# Designing a minibinder against bacterial uracil phosphoribosyltransferase

Target sequence: MEPVVLQDMAAVEHLFSIIRDRETEYPEFSMRISVLGSMVIAEALKHAPFKNLTVQTPLEPVAVKRILEKDIVGIPILRAGLGMVKPFQRLLPNASVYHIGLKRDEETLAPDYYYDSLPRDLTGRTIFLLDPMLATGGSAVAAAELVAKRNPTAMVFCGIIGAPEGVKMLSERFPKMPIYLGALDDHLDENGYIRPGLGDAGDRLFGT

Starting binder sequence: DDESEYKAEIVAILNKFAQLGKSEPEEREALLQQIKELFHENFDDATWEVKNEIFEEMAETLSEKEFAKVLER

Folding the sequences together gives this model.
Amino acid sequence: MEPVVLQDMAAVEHLFSIIRDRETEYPEFSMRISVLGSMVIAEALKHAPFKNLTVQTPLEPVAVKRILEKDIVGIPILRAGLGMVKPFQRLLPNASVYHIGLKRDEETLAPDYYYDSLPRDLTGRTIFLLDPMLATGGSAVAAAELVAKRNPTAMVFCGIIGAPEGVKMLSERFPKMPIYLGALDDHLDENGYIRPGLGDAGDRLFGT
Amino acid sequence: DDESEYKAEIVAILNKFAQLGKSEPEEREALLQQIKELFHENFDDATWEVKNEIFEEMAETLSEKEFAKVLER
């Protein structure tokens, strides 16, 4: 499945011009990531469960489509995914948020889930995996594998920037999971950084 | 209330940790352990708003390695 990448939007181009700039520091970097995050998540909400209903405006009844927020779960991949939690919650204040912390065991290369607050069962829930970076795809796959064991109805990945290598890895392992990105860059370098990229999102988000 | 006090207690220790820098490695490690113990004491009982604020404060103060160390049981 091809990723959905925000295209032909002056706001997206403008925001990327700022976050790519190495001179942009915390807290402006994190504020701009949050705005881009809201735009990516808003597009991804086409996969959210909804109901049709009639509501009464102050003037008349009207048919509307309303997202079932309580069936939606946001899951930031710590640490960097925290930068997308605020935009997620502004859009979906009644959705739940649970956190995954993971790192790679350098000897075995297996994921080490150092934090997991997920419910044992996610039946009936639509999951939004949140991470600003889709680089190698290893973290996204590890998180999606953990979530998949909890039996969710659907999963969607939302990121700010990705590389083709990460998209390929995630889409090969989870071919039915939609991937939404603010931008898709050229490639990963030999150190696993997205190029041209924006550096280390985690460090830039938090001023570390 | 109890959640506000919990958050304030963690933030106070985080501020102390930030002020030390790397020049006091033994005191830094002791404060990190204190943050870890306090985090796990009541975090699961906090509202998502307080949880998010605590995560953000920790992410702004701790390195990625230190952050992971606090969260591990």

All structures here are computed, so every binding effect is a prediction, not a measurement.

## Helix 3 and the binder's tail

Q: In round 1, does A59K/E72Y gain or lose affinity relative to the starting binder, our working design?

A: It is predicted to lose heavily, with no reliable bound structure. Binder A59 normally nestles against target R79 and F206, where a long, positive lysine may be crowded and repelled. E72Y also removes the charge that paired with target K103. Either could be responsible.

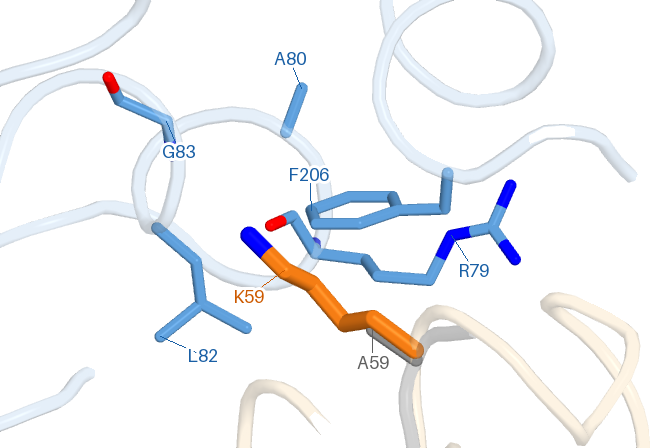
A59K laid onto the earlier pose near target R79 and F206, with the old side chain gray, the new one orange and target residues blue. Only one of the repeated predictions is pictured each time, with dashes for its possible hydrogen bonds; only those that persist from model to model count as bonds in the text.

Q: What should N52F/S63E do to binding in round 2?

A: Probably nothing. On helix 3, F52 rests against target V85 and K86, which asparagine only grazed, but the added contact brings no evident benefit. Binder loop position 63 stays at the fringe of target R79. The working design stands.

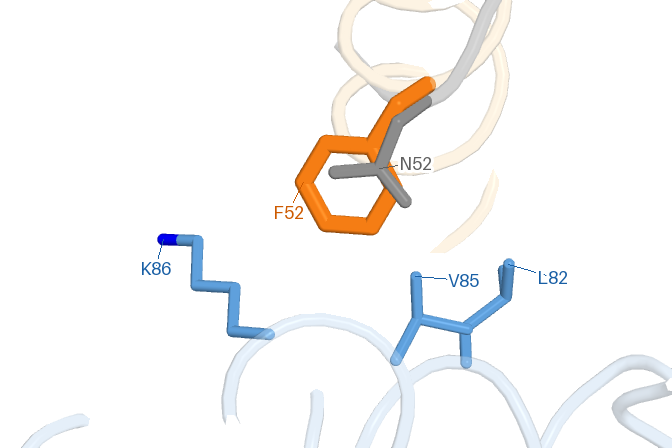
N52F beside target L82, V85 and K86.

## Around target R79 and F206

Q: What is the expected outcome of A59N/F67Y in round 3?

A: Binding is likely much impaired, and no dependable pose emerges. Binder F67, on helix 4, normally lies against target L78, R79 and L82, where a hydroxyl may be hard to bury. Asparagine, like lysine, may be too large for position 59, though neither was tried alone.

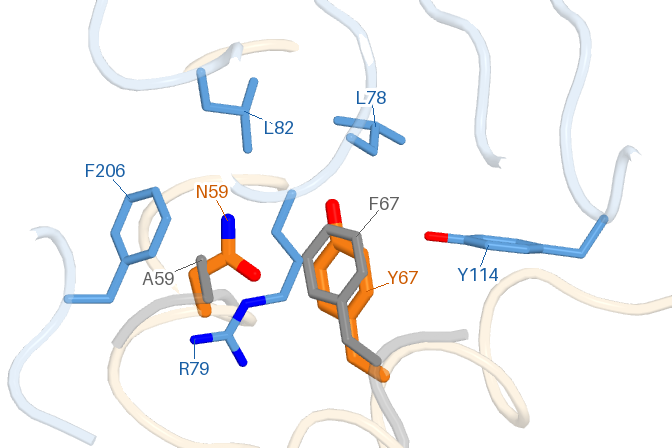
A59N/F67Y near target L78, R79, L82, Y114 and F206.

Q: Does E60Y/L62Q gain or lose affinity in round 4?

A: Neither; predicted affinity is about the same, and the pair is not kept. Binder Y60 gives up glutamate's hydrogen bond to target Y26 but still meets F206. Loop residue 62 bonds to target R79 through its backbone, which glutamine can do equally well. Binder E56's salt bridge to target K86 and F39's contact with Y115 vanish while other contacts form, at no net cost.

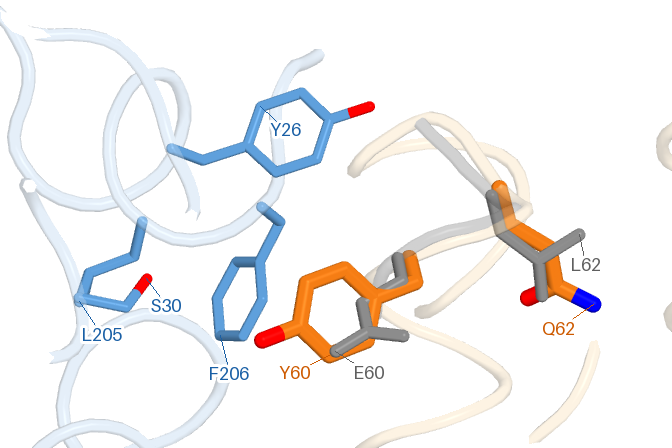
E60Y/L62Q near target Y26, S30, L205 and F206.

## Helices 3 and 4

Q: What would you expect from E64V/A68V in round 5?

A: Probably no change in binding strength. On helix 4, V68 keeps alanine's contact with target Y114 and also reaches K103, while position 64 still only skims R79. Both sites seem to tolerate valine, but the working design stays.

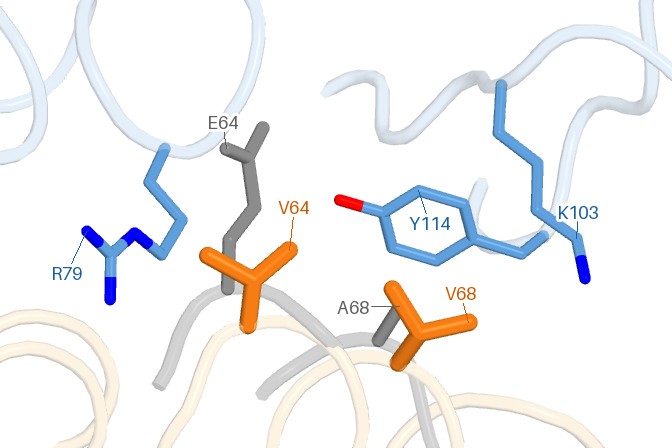
E64V/A68V near target R79, K103 and Y114.

Q: How is F55Y/E60D expected to compare in round 6?

A: Binding is likely far weaker. Binder F55 sits among target L78, L82, H99 and Y115; tyrosine hydrogen-bonds to Y115 but loses L78. The shorter D60 drops the bond to target Y26 and scarcely reaches F206. Polarity in an oily patch and lost reach are both plausible causes.

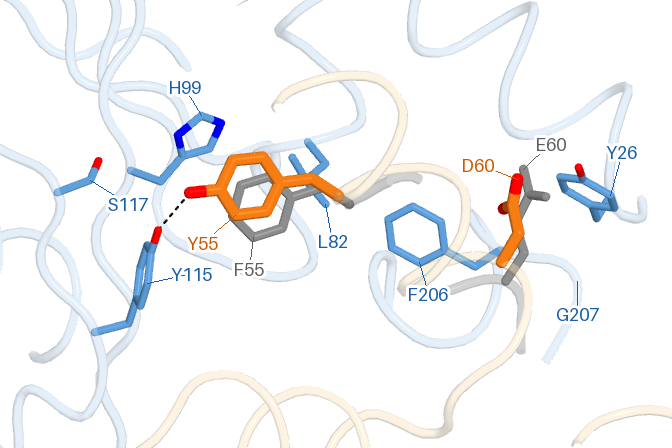
F55Y/E60D near target Y26, L82, H99, Y115 and F206.

Q: Does F67M/L71E gain or lose affinity in round 7?

A: The prediction is a large loss. Binder M67 keeps target R79 but lets go of L78 and L82. E71 still lies against target Y114 and Y115, placing a charge where leucine offered a nonpolar surface. Both changes plausibly weaken helix 4's hydrophobic face.

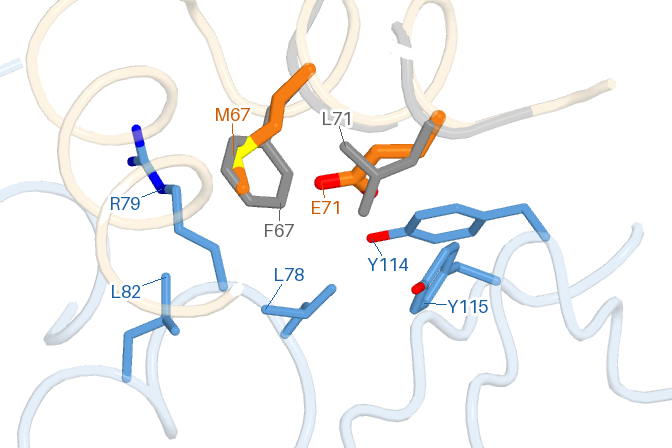
F67M/L71E near target L78, R79, L82, Y114 and Y115.

## The edges of the interface

Q: What should S63I/E72A do to binding in round 8?

A: Probably weaken it. Binder I63 remains peripheral, brushing target R79 and T208. In the tail, A72 loses both the salt bridge to target K103 and the contact with Y114. New contacts elsewhere, including a salt bridge from binder E64 to target R79, apparently fail to compensate.

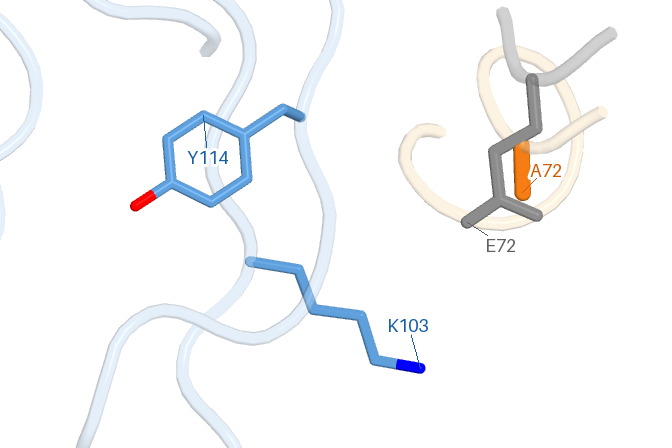
E72A near target K103 and Y114.

Q: What is the expected result of D44E/E64G in round 9?

A: Binding is likely impaired, although the contacts hardly explain why. Binder residue 44, on helix 2, loses only a glancing touch with target Y115, and 64 stays marginal to R79. Glycine's flexibility might destabilize helix 4.

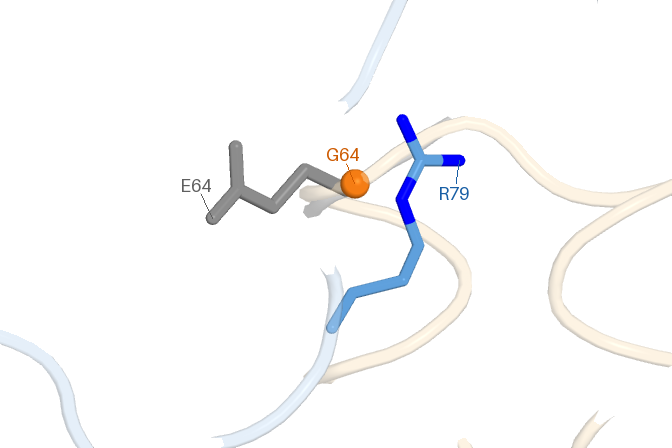
E64G near target R79.

## The patch around target L82 and H99

Q: Does W48F/F55Q gain or lose affinity in round 10?

A: It loses a great deal in the prediction. On helix 3, residue 48 shifts from target Q89 to Y98. Binder Q55 hydrogen-bonds to target H99 and keeps L82, but leaves L78 and Y115. As with tyrosine, a new bond may not repay burying a polar group, though W48F could share the blame.

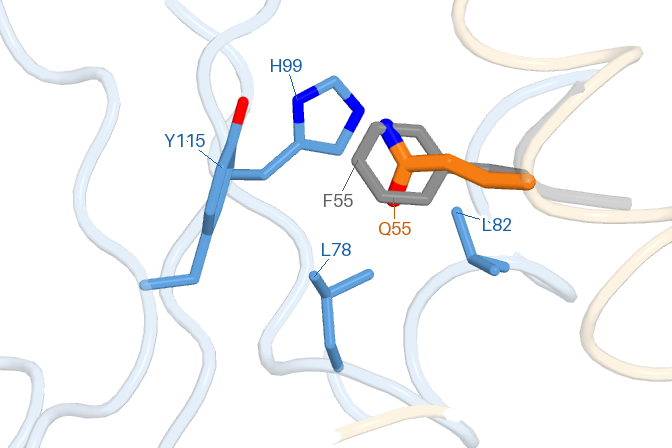
F55Q among target L78, L82, H99 and Y115.

Q: What would you expect F55L/E72K to do in round 11?

A: Probably strengthen binding, and this becomes the working design. Binder L55 touches target L82 and H99 without L78 or Y115, so losing those contacts is unlikely to be the whole explanation for earlier setbacks. Unlike tyrosine and glutamine, leucine is entirely nonpolar. Binder E72 paired with target K103 but sat near the like-charged D112; K72 pairs with D112 instead and keeps Y114. The credit cannot be divided.

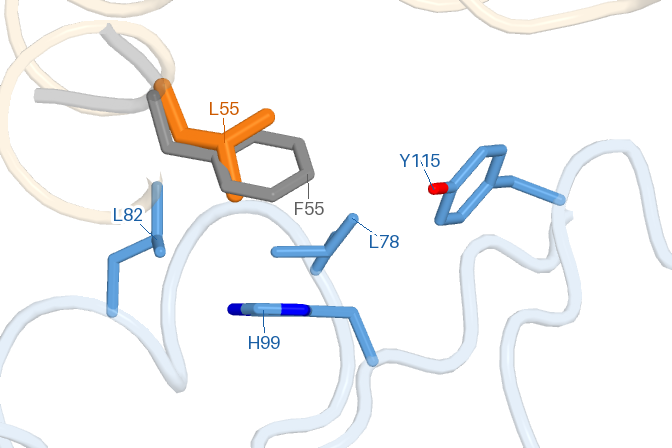
F55L among target L78, L82, H99 and Y115.

## Target Y26 and the length of helix 3

Q: How is E60D/L71V expected to compare with this working design in round 12?

A: Binding is likely impaired. Binder D60 again falls short of a firm hold on target Y26 and F206. V71 retains target Y114 and Y115, but binder F67 slips off Y114. Aspartate at 60 has now accompanied two losses, which casts suspicion on it without isolating it.

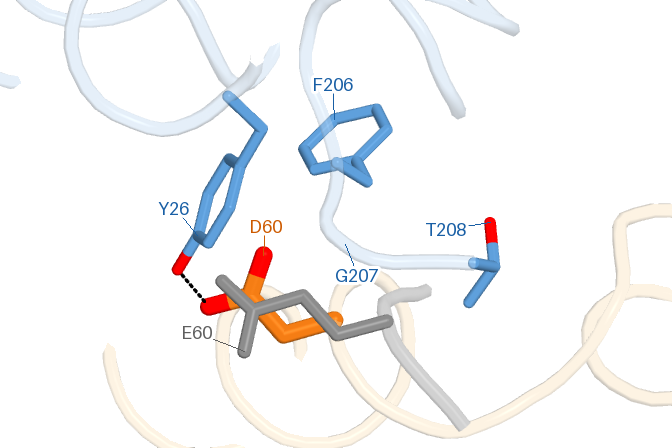
E60D near target Y26, F206, G207 and T208.

Q: Does N52T/E60R gain or lose affinity in round 13?

A: It is predicted to gain, and both mutations join the working design. Binder residue 52 trades contact with target V85 for K86. R60 preserves the hydrogen bond to target Y26 and the contact with F206, and now also lies against Y26. Arginine's long chain and polar tip plausibly suit this aromatic pair, though T52 may contribute.

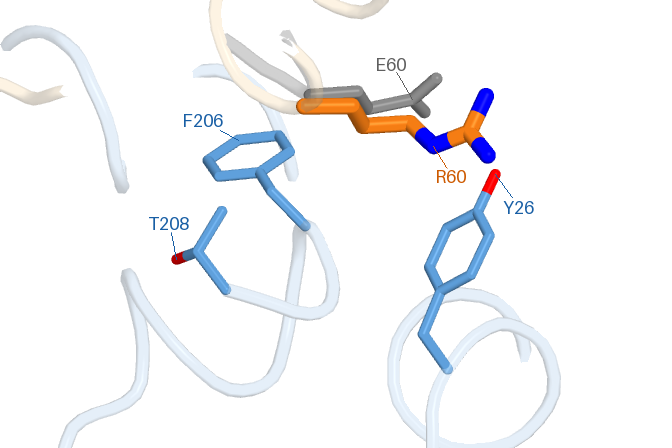
E60R near target Y26, F206 and T208.

Q: What should E49D/K51L do to binding in round 14?

A: Probably weaken it. Neither helix 3 position had a lasting target contact; D49 now hydrogen-bonds to target Q89, while L51 stays clear. Binder T52 moves toward target V85 and H99, and both it and E56 lose K86. That shift may matter, but E56's salt bridge was dispensable in round 4, so the cause is uncertain.

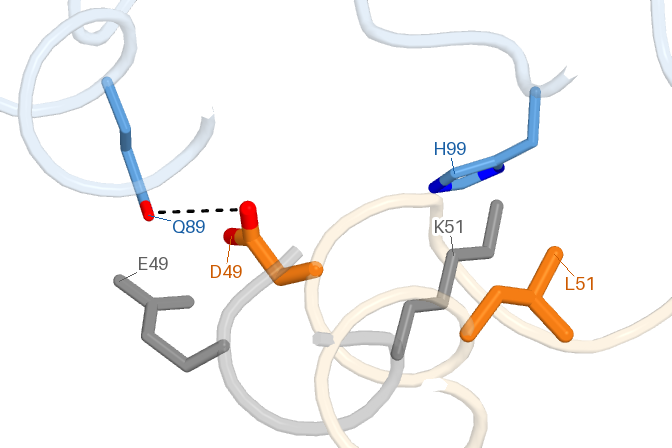
E49D/K51L near target Q89 and H99.

Q: What is the expected outcome of F39I/R60L in round 15?

A: Binding is likely impaired. On helix 2, I39 no longer reaches target Y115. Binder L60 touches target Y26 and F206 but cannot hydrogen-bond through its side chain. The binder's hold on target K86 and A59's backbone bond to R79 also go. Round 4 tolerated some of these losses, so their accumulation may be the problem.

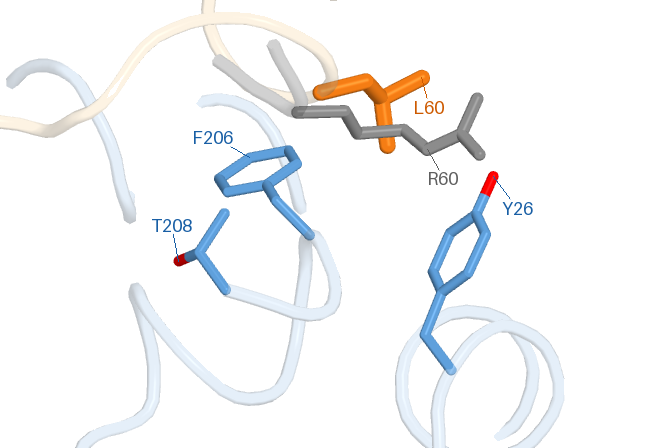
R60L near target Y26, F206 and T208.

## The whole interface

Q: Which design comes out best?

A: The round 13 design, carrying N52T/F55L/E60R/E72K, is predicted to bind far better than the start, with a confidently modelled interface.

Final binder sequence: DDESEYKAEIVAILNKFAQLGKSEPEEREALLQQIKELFHENFDDATWEVKTEILEEMARTLSEKEFAKVLKR

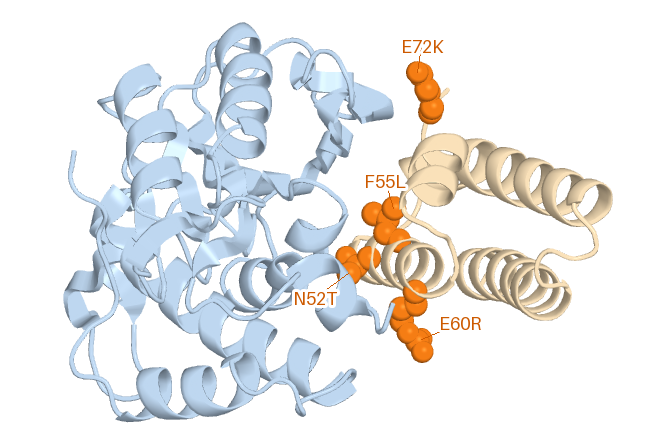
The final complex, with the target pale blue, the binder pale orange and the changed side chains as orange spheres.

Q: What does this target want from a binder?

A: With the caveat that mutations always came in pairs, the predictions favor a nonpolar center: binder L55 against target L82 and H99, F67 against L78, R79 and Y114, and L71 against Y114 and Y115. They favor a small residue at 59, whose backbone bonds to target R79, and a long one at 60, with arginine engaging target Y26 and F206.

Around these, binder F39 meets target Y115, W48 meets Q89, A68 meets Y114, and T52 and E56 hold K86. Lysine is favored at 72, although its bridge to target D112 is not among the final model's contacts.

The predictions discourage polar groups at 55, 67 and 71, larger side chains at 59, aspartate at 60 and glycine at 64. An extra contact or hydrogen bond is not in itself a sign of a better design.